The target is an N-acetyltransferase domain-containing protein from Lactobacillales.

Target sequence: MKLQRQKIETKEEVEELYHVIQRIWPEVFTPIIGAEQVAYMLRTYQSPENIFSEISNGANYFLLKAEGEPIGYTAYEVQEEVIYLSKIYLQDSVRGKGYSSEVFDWYEEVARKNHKKRLRLRVNQENKRAIEVYIHRQFVNKGVLISPIGEGFEMTDYVFEKEISEK

Starting minibinder: QRRRRRRLRRLKRRAYDILKQQGFRPPPGYPLHELVYYAVEGVDAGDSDEEIFNFLHEWLNLSREKFEQLLEVVKRVMRE

In silico complex, binder last:
């Protein structure tokens, strides 16, 4: 099974991506933070304008496709010490089919190509399934960060890292 | 503590709005509201500027230049 990655570069492509984000992100986060907070996050922090601004400032966004159909999206940033995996989302209907393994294998190659020895990501502490995937992929918990979600509510994200061997 | 937390939330919102109006660009992948959160909490806790910077730089990828812009607004808002 082969995952296709479409890099997002133009404003028009960001709009295409945003439609996919609006479908997928709520599947993951509505059970965790509720529909009101999901809507807030989508219109404020994940707006097409913010996404395009991130791309213009060095973010690398991709639509993930299986047989031409969008099934997820991912984003990464090249930082001084790490490759930061800022977004990794697959729709629920494709879980368990090996796509996440394909994404992580690819990110190990991205790290090697960019001469970085570590991958870093954040995951909401309530996202138990994703945490299990990262542990299985040999990521190590390095600490916590607070994620304010509006109205004075806060959530905790774990910071996970994986060292990438040259081999 | 409830009164203090409510005041801090108000200050965080004000700082966020000012920075957004100024066109502040956070590091990709790290939203402005998180930068504001940690800067406000650090100033309120009495952390030194360098302590706040080291945290934001390490975990939120914030450059020294952007940190100085952020902190100027945060300190201004917190003096009010």
């Amino acid at each position: 099974m082969k995952l296709q990655r479409q890099k997002i570069e133009t404003k028009e492509e960001v709009e295409e991506l945003y439609h996919v984000i609006q479908r997928i992100w709520p599947e993951v986060f509505t059970p965790i933070i509720g529909a009101e907070q999901v809507a807030y996050m989508l219109r404020t922090y994940q707006s097409p304008e913010n996404i395009f601004s991130e791309i213009s400032n060095g973010a690398n966004y991709f639509l993930l496709k299986a047989e031409g159909e969008p099934i997820g999206y991912t984003a990464y940033e090249v930082q001084e010490e790490v490759i930061y995996l800022s977004k990794i989302y697959l729709q629920d209907s494709v879980r368990g089919k090996g796509y996440s393994s394909e994404v992580f294998d690819w990110y190990e190659e991205v790290a090697r190509k960019n001469h970085k020895k570590r991958l870093r990501l954040r995951v909401n502490q309530e996202n138990k399934r994703a945490i299990e995937v990262y542990i299985h992929r040999q990521f190590v918990n390095k600490g916590v960060l607070i994620s304010p979600i509006g109205e004075g509510f806060e959530m905790t994200d774990y910071v996970f890292e994986k060292e990438i061997s040259e081999k | 503590q409830r009164r203090r937390r409510r005041r801090l939330r108000r200050l965080k919102r004000r700082a966020y709005d000012i920075l957004k109006q100024q066109g502040f660009r956070p590091p990709p992948g790290y939203p402005l509201h998180e930068l504001v959160y940690y800067a406000v909490e650090g100033v309120d806790a009495g952390d030194s500027d360098e302590e706040i910077f080291n945290f934001l730089h390490e975990w939120l990828n914030l450059s020294r230049e952007k940190f100085e812009q952020l902190l100027e607004v945060v300190k201004r808002v917190m003096r009010e």

Every structure and every effect on binding described here is a computational prediction, not a measurement.

What does L60->I, in the binder's third helix, do to the starting design?

Prediction: The calculation strongly disfavors it. L60 only grazes target R122 and L145, yet with isoleucine the model cannot place the binder reliably. Branching close to the backbone may suit this helix position poorly.

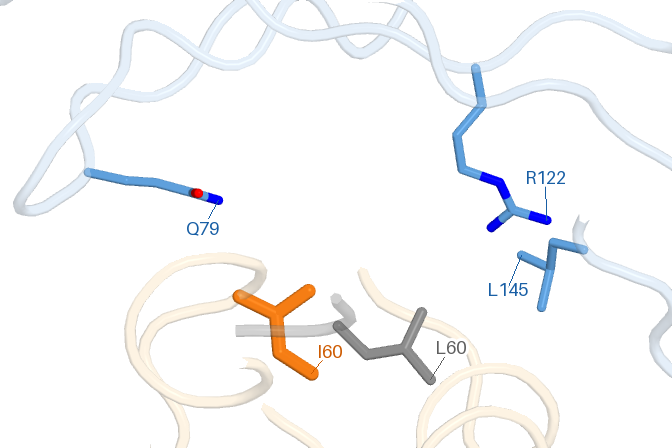
L60->I beside target Q79, R122 and L145, with the old side chain gray, the new one orange and target residues blue. Each close-up shows one of several predicted models, with close polar atoms joined by dashes; the text goes by what most predictions agree on, which may be fewer bonds.

How does Y38->E fare in the binder's second helix?

Prediction: This design is much less likely to bind, by the model. Y38 lies against target L145 and I146 and hydrogen-bonds to the I146 backbone. Glutamate gives no dependable pose, plausibly because a charge is a poor substitute for a ring on this nonpolar patch.

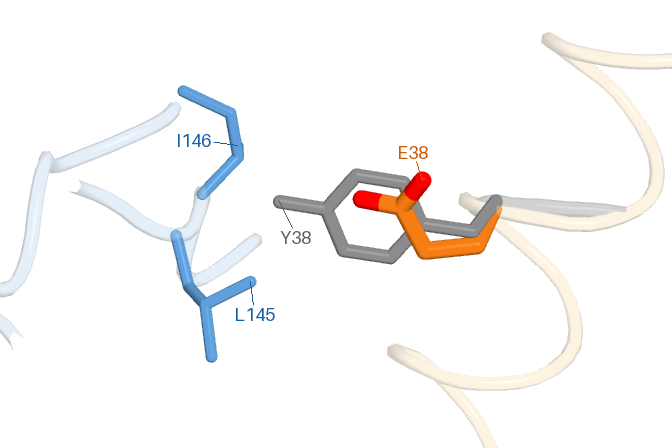
Y38->E, laid onto the earlier design's pose, with target L145 and I146.

And the neutral counterpart, Y38->Q?

Prediction: Binding is predicted to be impaired. The penalty is smaller than with glutamate, but the binder's position is again uncertain. Glutamine can form hydrogen bonds, so the missing ingredient may be the ring against target L145 and I146.

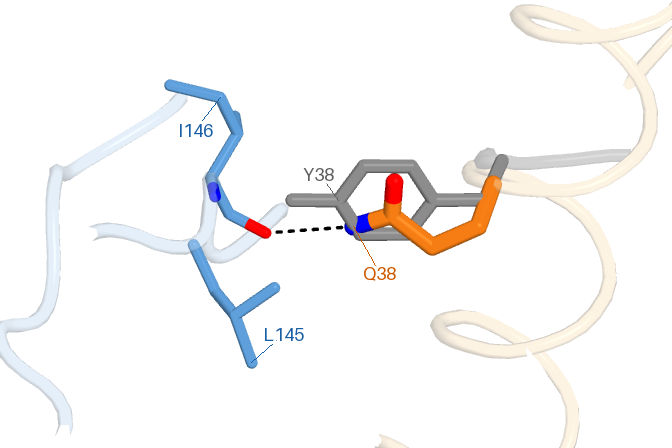
Y38->Q with target L145 and I146.

What follows from N54->D in the binder's third helix?

Prediction: Expected binding is about unchanged. Neither residue holds a steady contact with the target. Binder P28 gains packing against target E54, to no evident benefit.

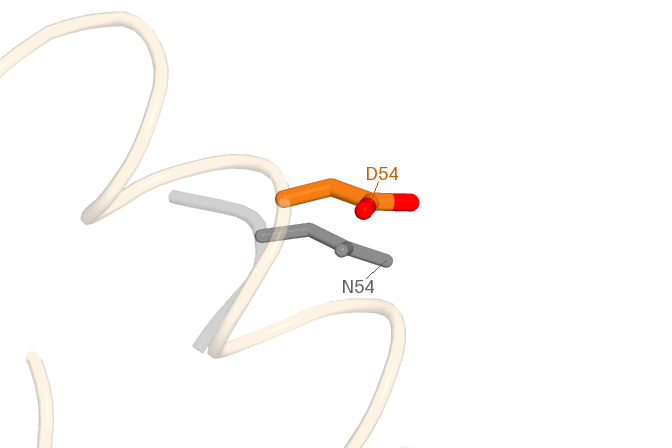
N54->D, with no target residue close enough to draw.

What about Y37->R, in the binder's second helix?

Prediction: The design is expected to be a far weaker binder. Y37 rests on target I146 and P148 and hydrogen-bonds to E154. Arginine could in principle pair with that glutamate, but no reliable pose emerges, suggesting that the ring's packing matters more.

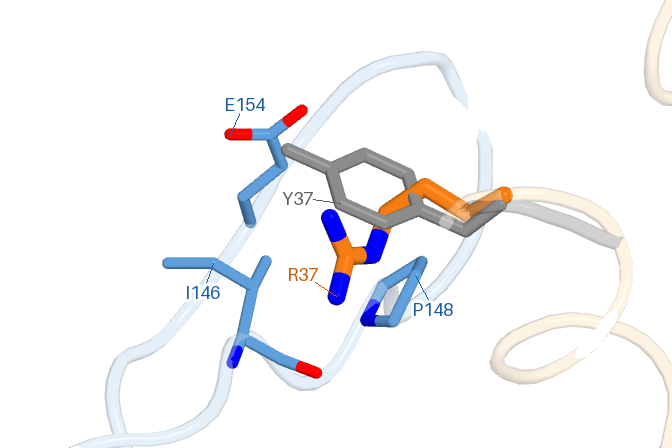
Y37->R, laid onto the earlier design's pose, with target I146, P148 and E154.

How does the binder respond to a small side chain, Y38->S?

Prediction: It is predicted to bind much more weakly. Serine keeps a hydroxyl but probably has too little bulk to cover target L145 and I146, and the model finds no convincing placement. The starting design remains the running best.

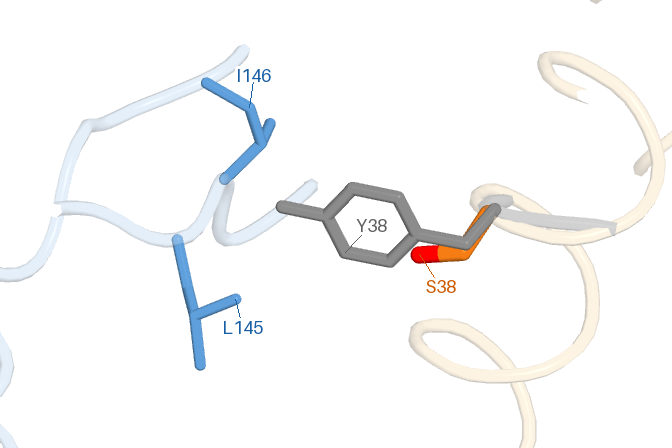
Y38->S, laid onto the earlier design's pose, with target L145 and I146.

What happens with L60->F?

Prediction: The calculation strongly favors it. Where leucine only brushed target R122 and L145, phenylalanine packs against L145. The larger ring probably fills space that neither leucine nor isoleucine fills well. Elsewhere, binder P28 gains packing on target E54, and binder G29 hydrogen-bonds to that residue through its backbone. This design becomes the running best.

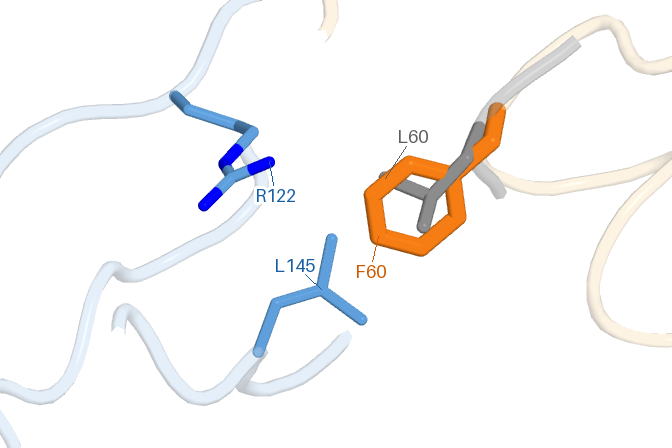
L60->F with target R122 and L145.

What does P31->T do in the loop before the binder's second helix?

Prediction: It is predicted to improve binding. Threonine keeps proline's packing on target Y45 and adds a hydrogen bond to the backbone of target P148. Binder H33 gives up its own bond to that backbone and gains packing on target I149 and G150. Binder Y37 loses its bond to target E154, while binder E34 no longer sits near the like charge of target D157.

Proline cannot donate a hydrogen bond and threonine can, which may explain the gain, though the surrounding shifts could contribute. The running best now carries L60->F + P31->T.

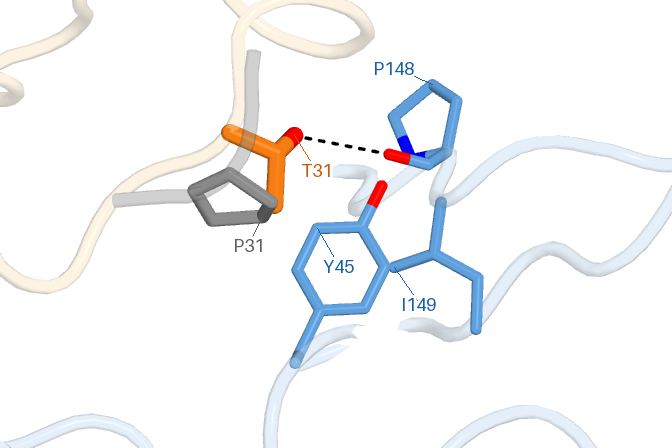
P31->T with target Y45, P148 and I149.

Does E68->D, in the binder's fourth helix, make a difference?

Prediction: The calculation is indifferent. The side chain shortens and keeps its charge, and neither version engages the target steadily.

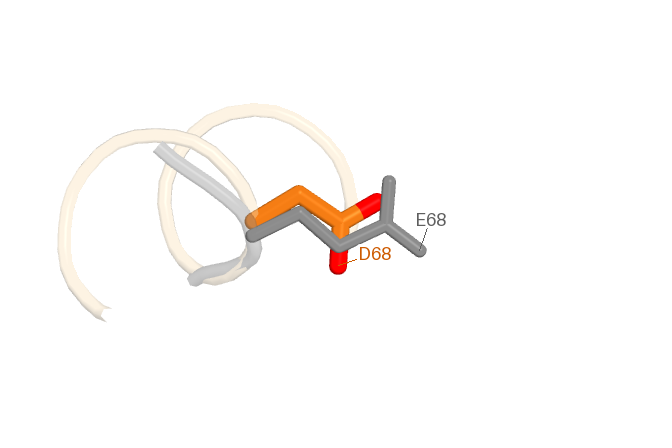
E68->D, with no target residue within drawing range.

What of a charge reversal in the binder's first helix, K20->E?

Prediction: The design is about as likely to bind as the running best. Neither residue has a lasting target contact, which is probably why the sign of the charge matters little.

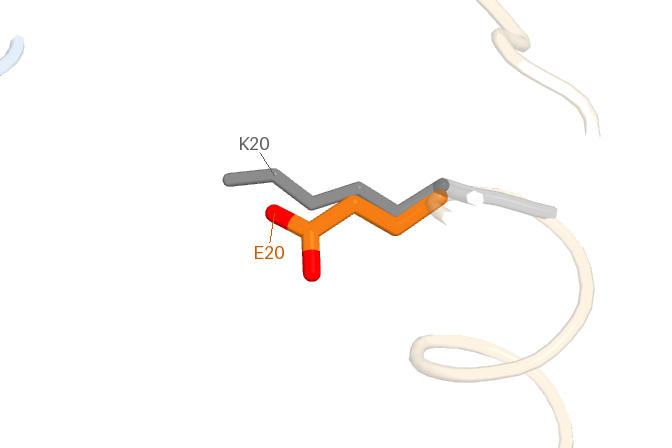
K20->E, with no target residue near enough to show.

And R9->K, in the same helix?

Prediction: Binding is predicted to stay much the same. One positive side chain replaces another, and neither has a regular partner on the target.

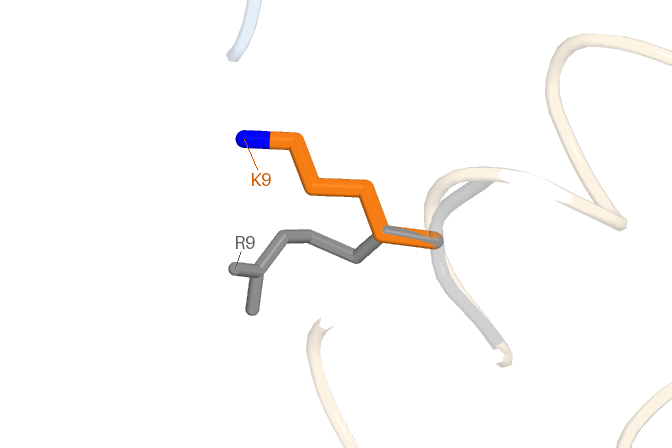
R9->K, with no target residue close enough to draw.

What comes of E80->Q at the binder's C-terminus?

Prediction: It is neither favored nor disfavored. The mutation removes a negative charge from a residue that makes no consistent target contact before or after.

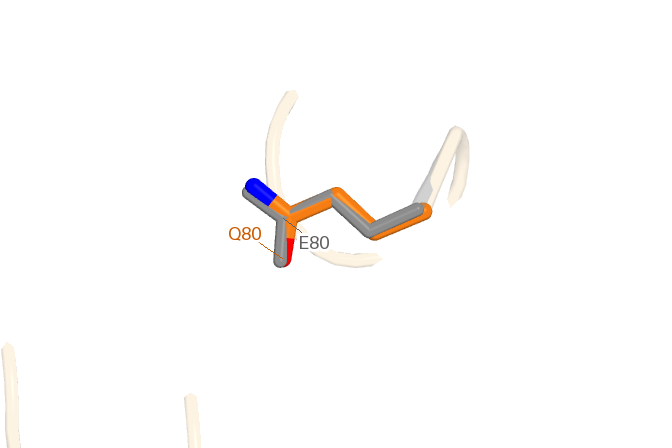
E80->Q, with no target residue within drawing range.

How does P28->K fare in the binder's loop?

Prediction: It is predicted to impair binding severely. P28 packs against target N57 and E77. Lysine keeps these partners, reaches target G58 and A59, and hydrogen-bonds to the N57 backbone. The contacts do not explain the decline; perhaps proline's rigidity holds the loop in a useful shape.

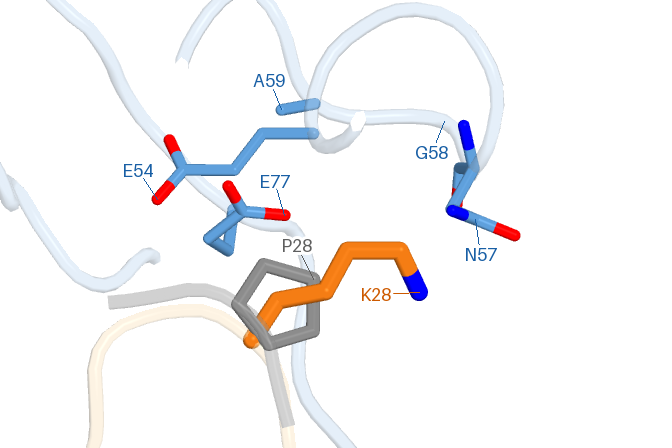
P28->K with target E54, N57, G58, A59 and E77.

What does P28->R do at the same position?

Prediction: The design is expected to be a weaker binder than the running best. Arginine makes the contacts lysine made and adds a salt bridge to target E77, while binder F60 loses its packing on target L145. The salt bridge may be why arginine costs less than lysine, but both results fit a need for proline's stiffness.

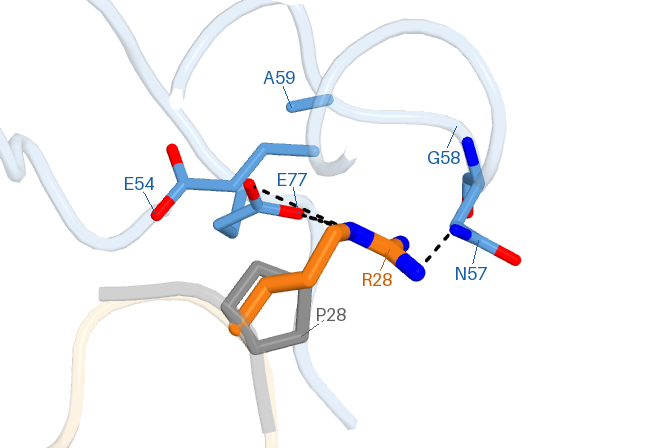
P28->R with target E54, N57, G58, A59 and E77.

What is the effect of E41->R in the binder's second helix?

Prediction: Computed binding holds roughly level. Neither side chain meets the target steadily. Binder E34 loses its hydrogen bond to target S147, apparently at little cost.

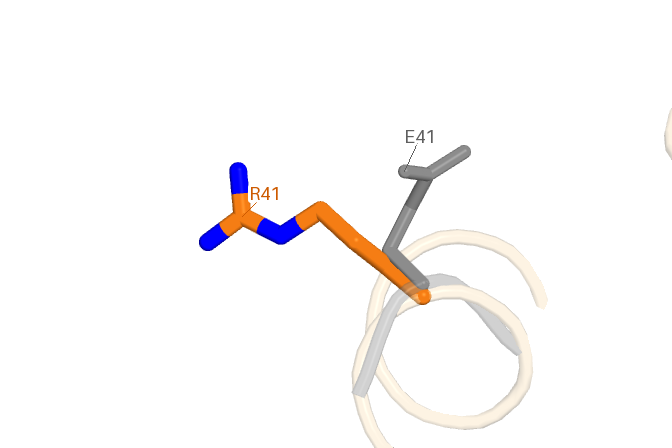
E41->R, with no target residue near enough to show.

How does a different ring fare, Y38->W?

Prediction: This design is less likely to bind, by the model. Like tyrosine, tryptophan packs on target L145 and I146 and bonds to the I146 backbone, and binder R25 gains a hydrogen bond to the backbone of target S53. These contacts leave the loss unexplained. Taken with the glutamate, glutamine and serine results, it suggests that a ring secures the pose and that tyrosine's size fits better.

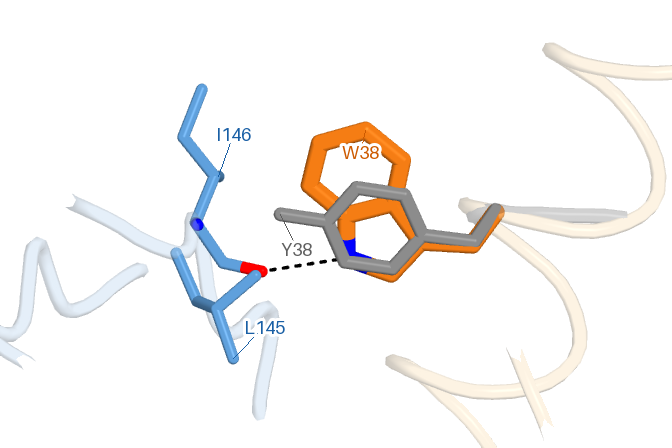
Y38->W with target L145 and I146.

What does adding a hydroxyl with F60->Y bring?

Prediction: The design is predicted to bind about as tightly as before. Tyrosine packs on target L145 as phenylalanine does, and binder E34 gains packing on target S147. The ring appears to be what counts, and the running best keeps F60.

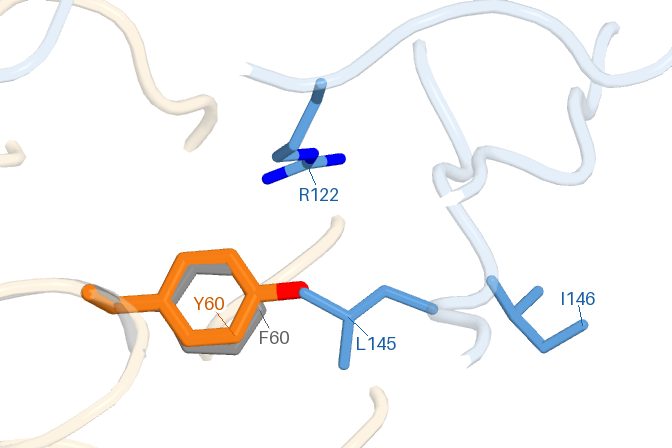
F60->Y with target R122, L145 and I146.

What happens with E58->K in the binder's third helix?

Prediction: Expected binding hardly moves. E58 forms a salt bridge with target R120 but also lies near the like charge of target E161. Lysine loses both the attraction and the repulsion, which may cancel, and the backbone hydrogen bond to R120 survives.

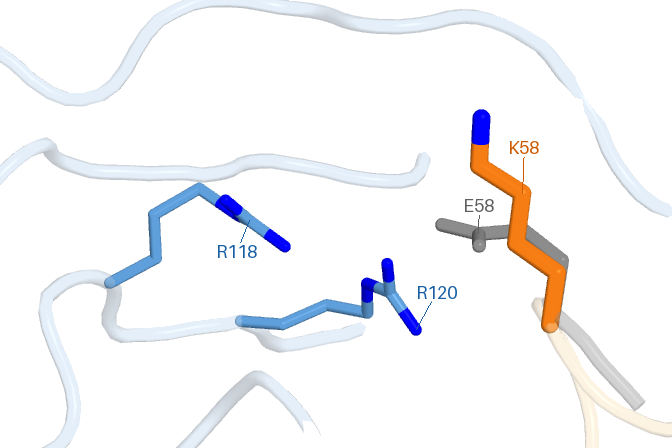
E58->K with target R118 and R120.

The best design overall carries L60->F + P31->T. The calculation strongly favors it over the start, and its interface is modelled with confidence.

Final sequence: QRRRRRRLRRLKRRAYDILKQQGFRPPPGYTLHELVYYAVEGVDAGDSDEEIFNFLHEWFNLSREKFEQLLEVVKRVMRE

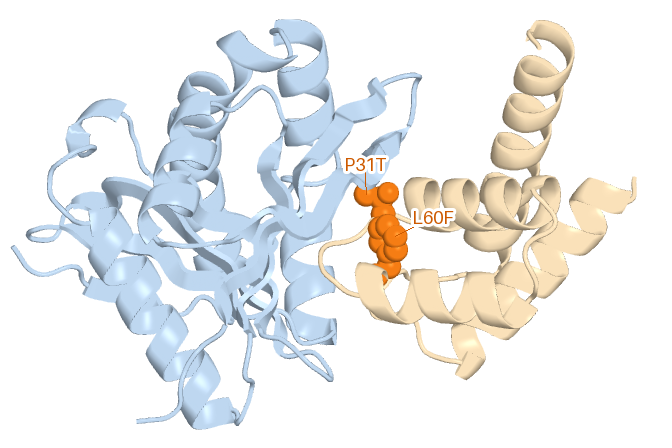
The final complex, with the target pale blue, the binder pale orange and the side chains that differ from the start as orange spheres.

The predictions favor a binder that covers the target's L145, I146 and P148 with aromatic side chains: tyrosine at binder positions 37 and 38, and phenylalanine or tyrosine at 60. In the binder's loop they favor proline at 28, against target N57 and E77, and threonine at 31, which packs on target Y45 and bonds to the P148 backbone.

Other modelled contacts were not tested by mutation. Binder F55 packs on target L145, W59 on target R120 and V159, Y30 on target Y84, and H33 on target P148 to G150, while binder E34 forms a salt bridge with target R122. Binder positions 9, 20, 41, 54, 68 and 80 tolerate the mutations tried, as does 58 despite its salt bridge.

The predictions argue against arginine at binder position 37, small, charged or amide side chains or tryptophan at 38, isoleucine at 60, and long positive side chains at 28, even when these add contacts.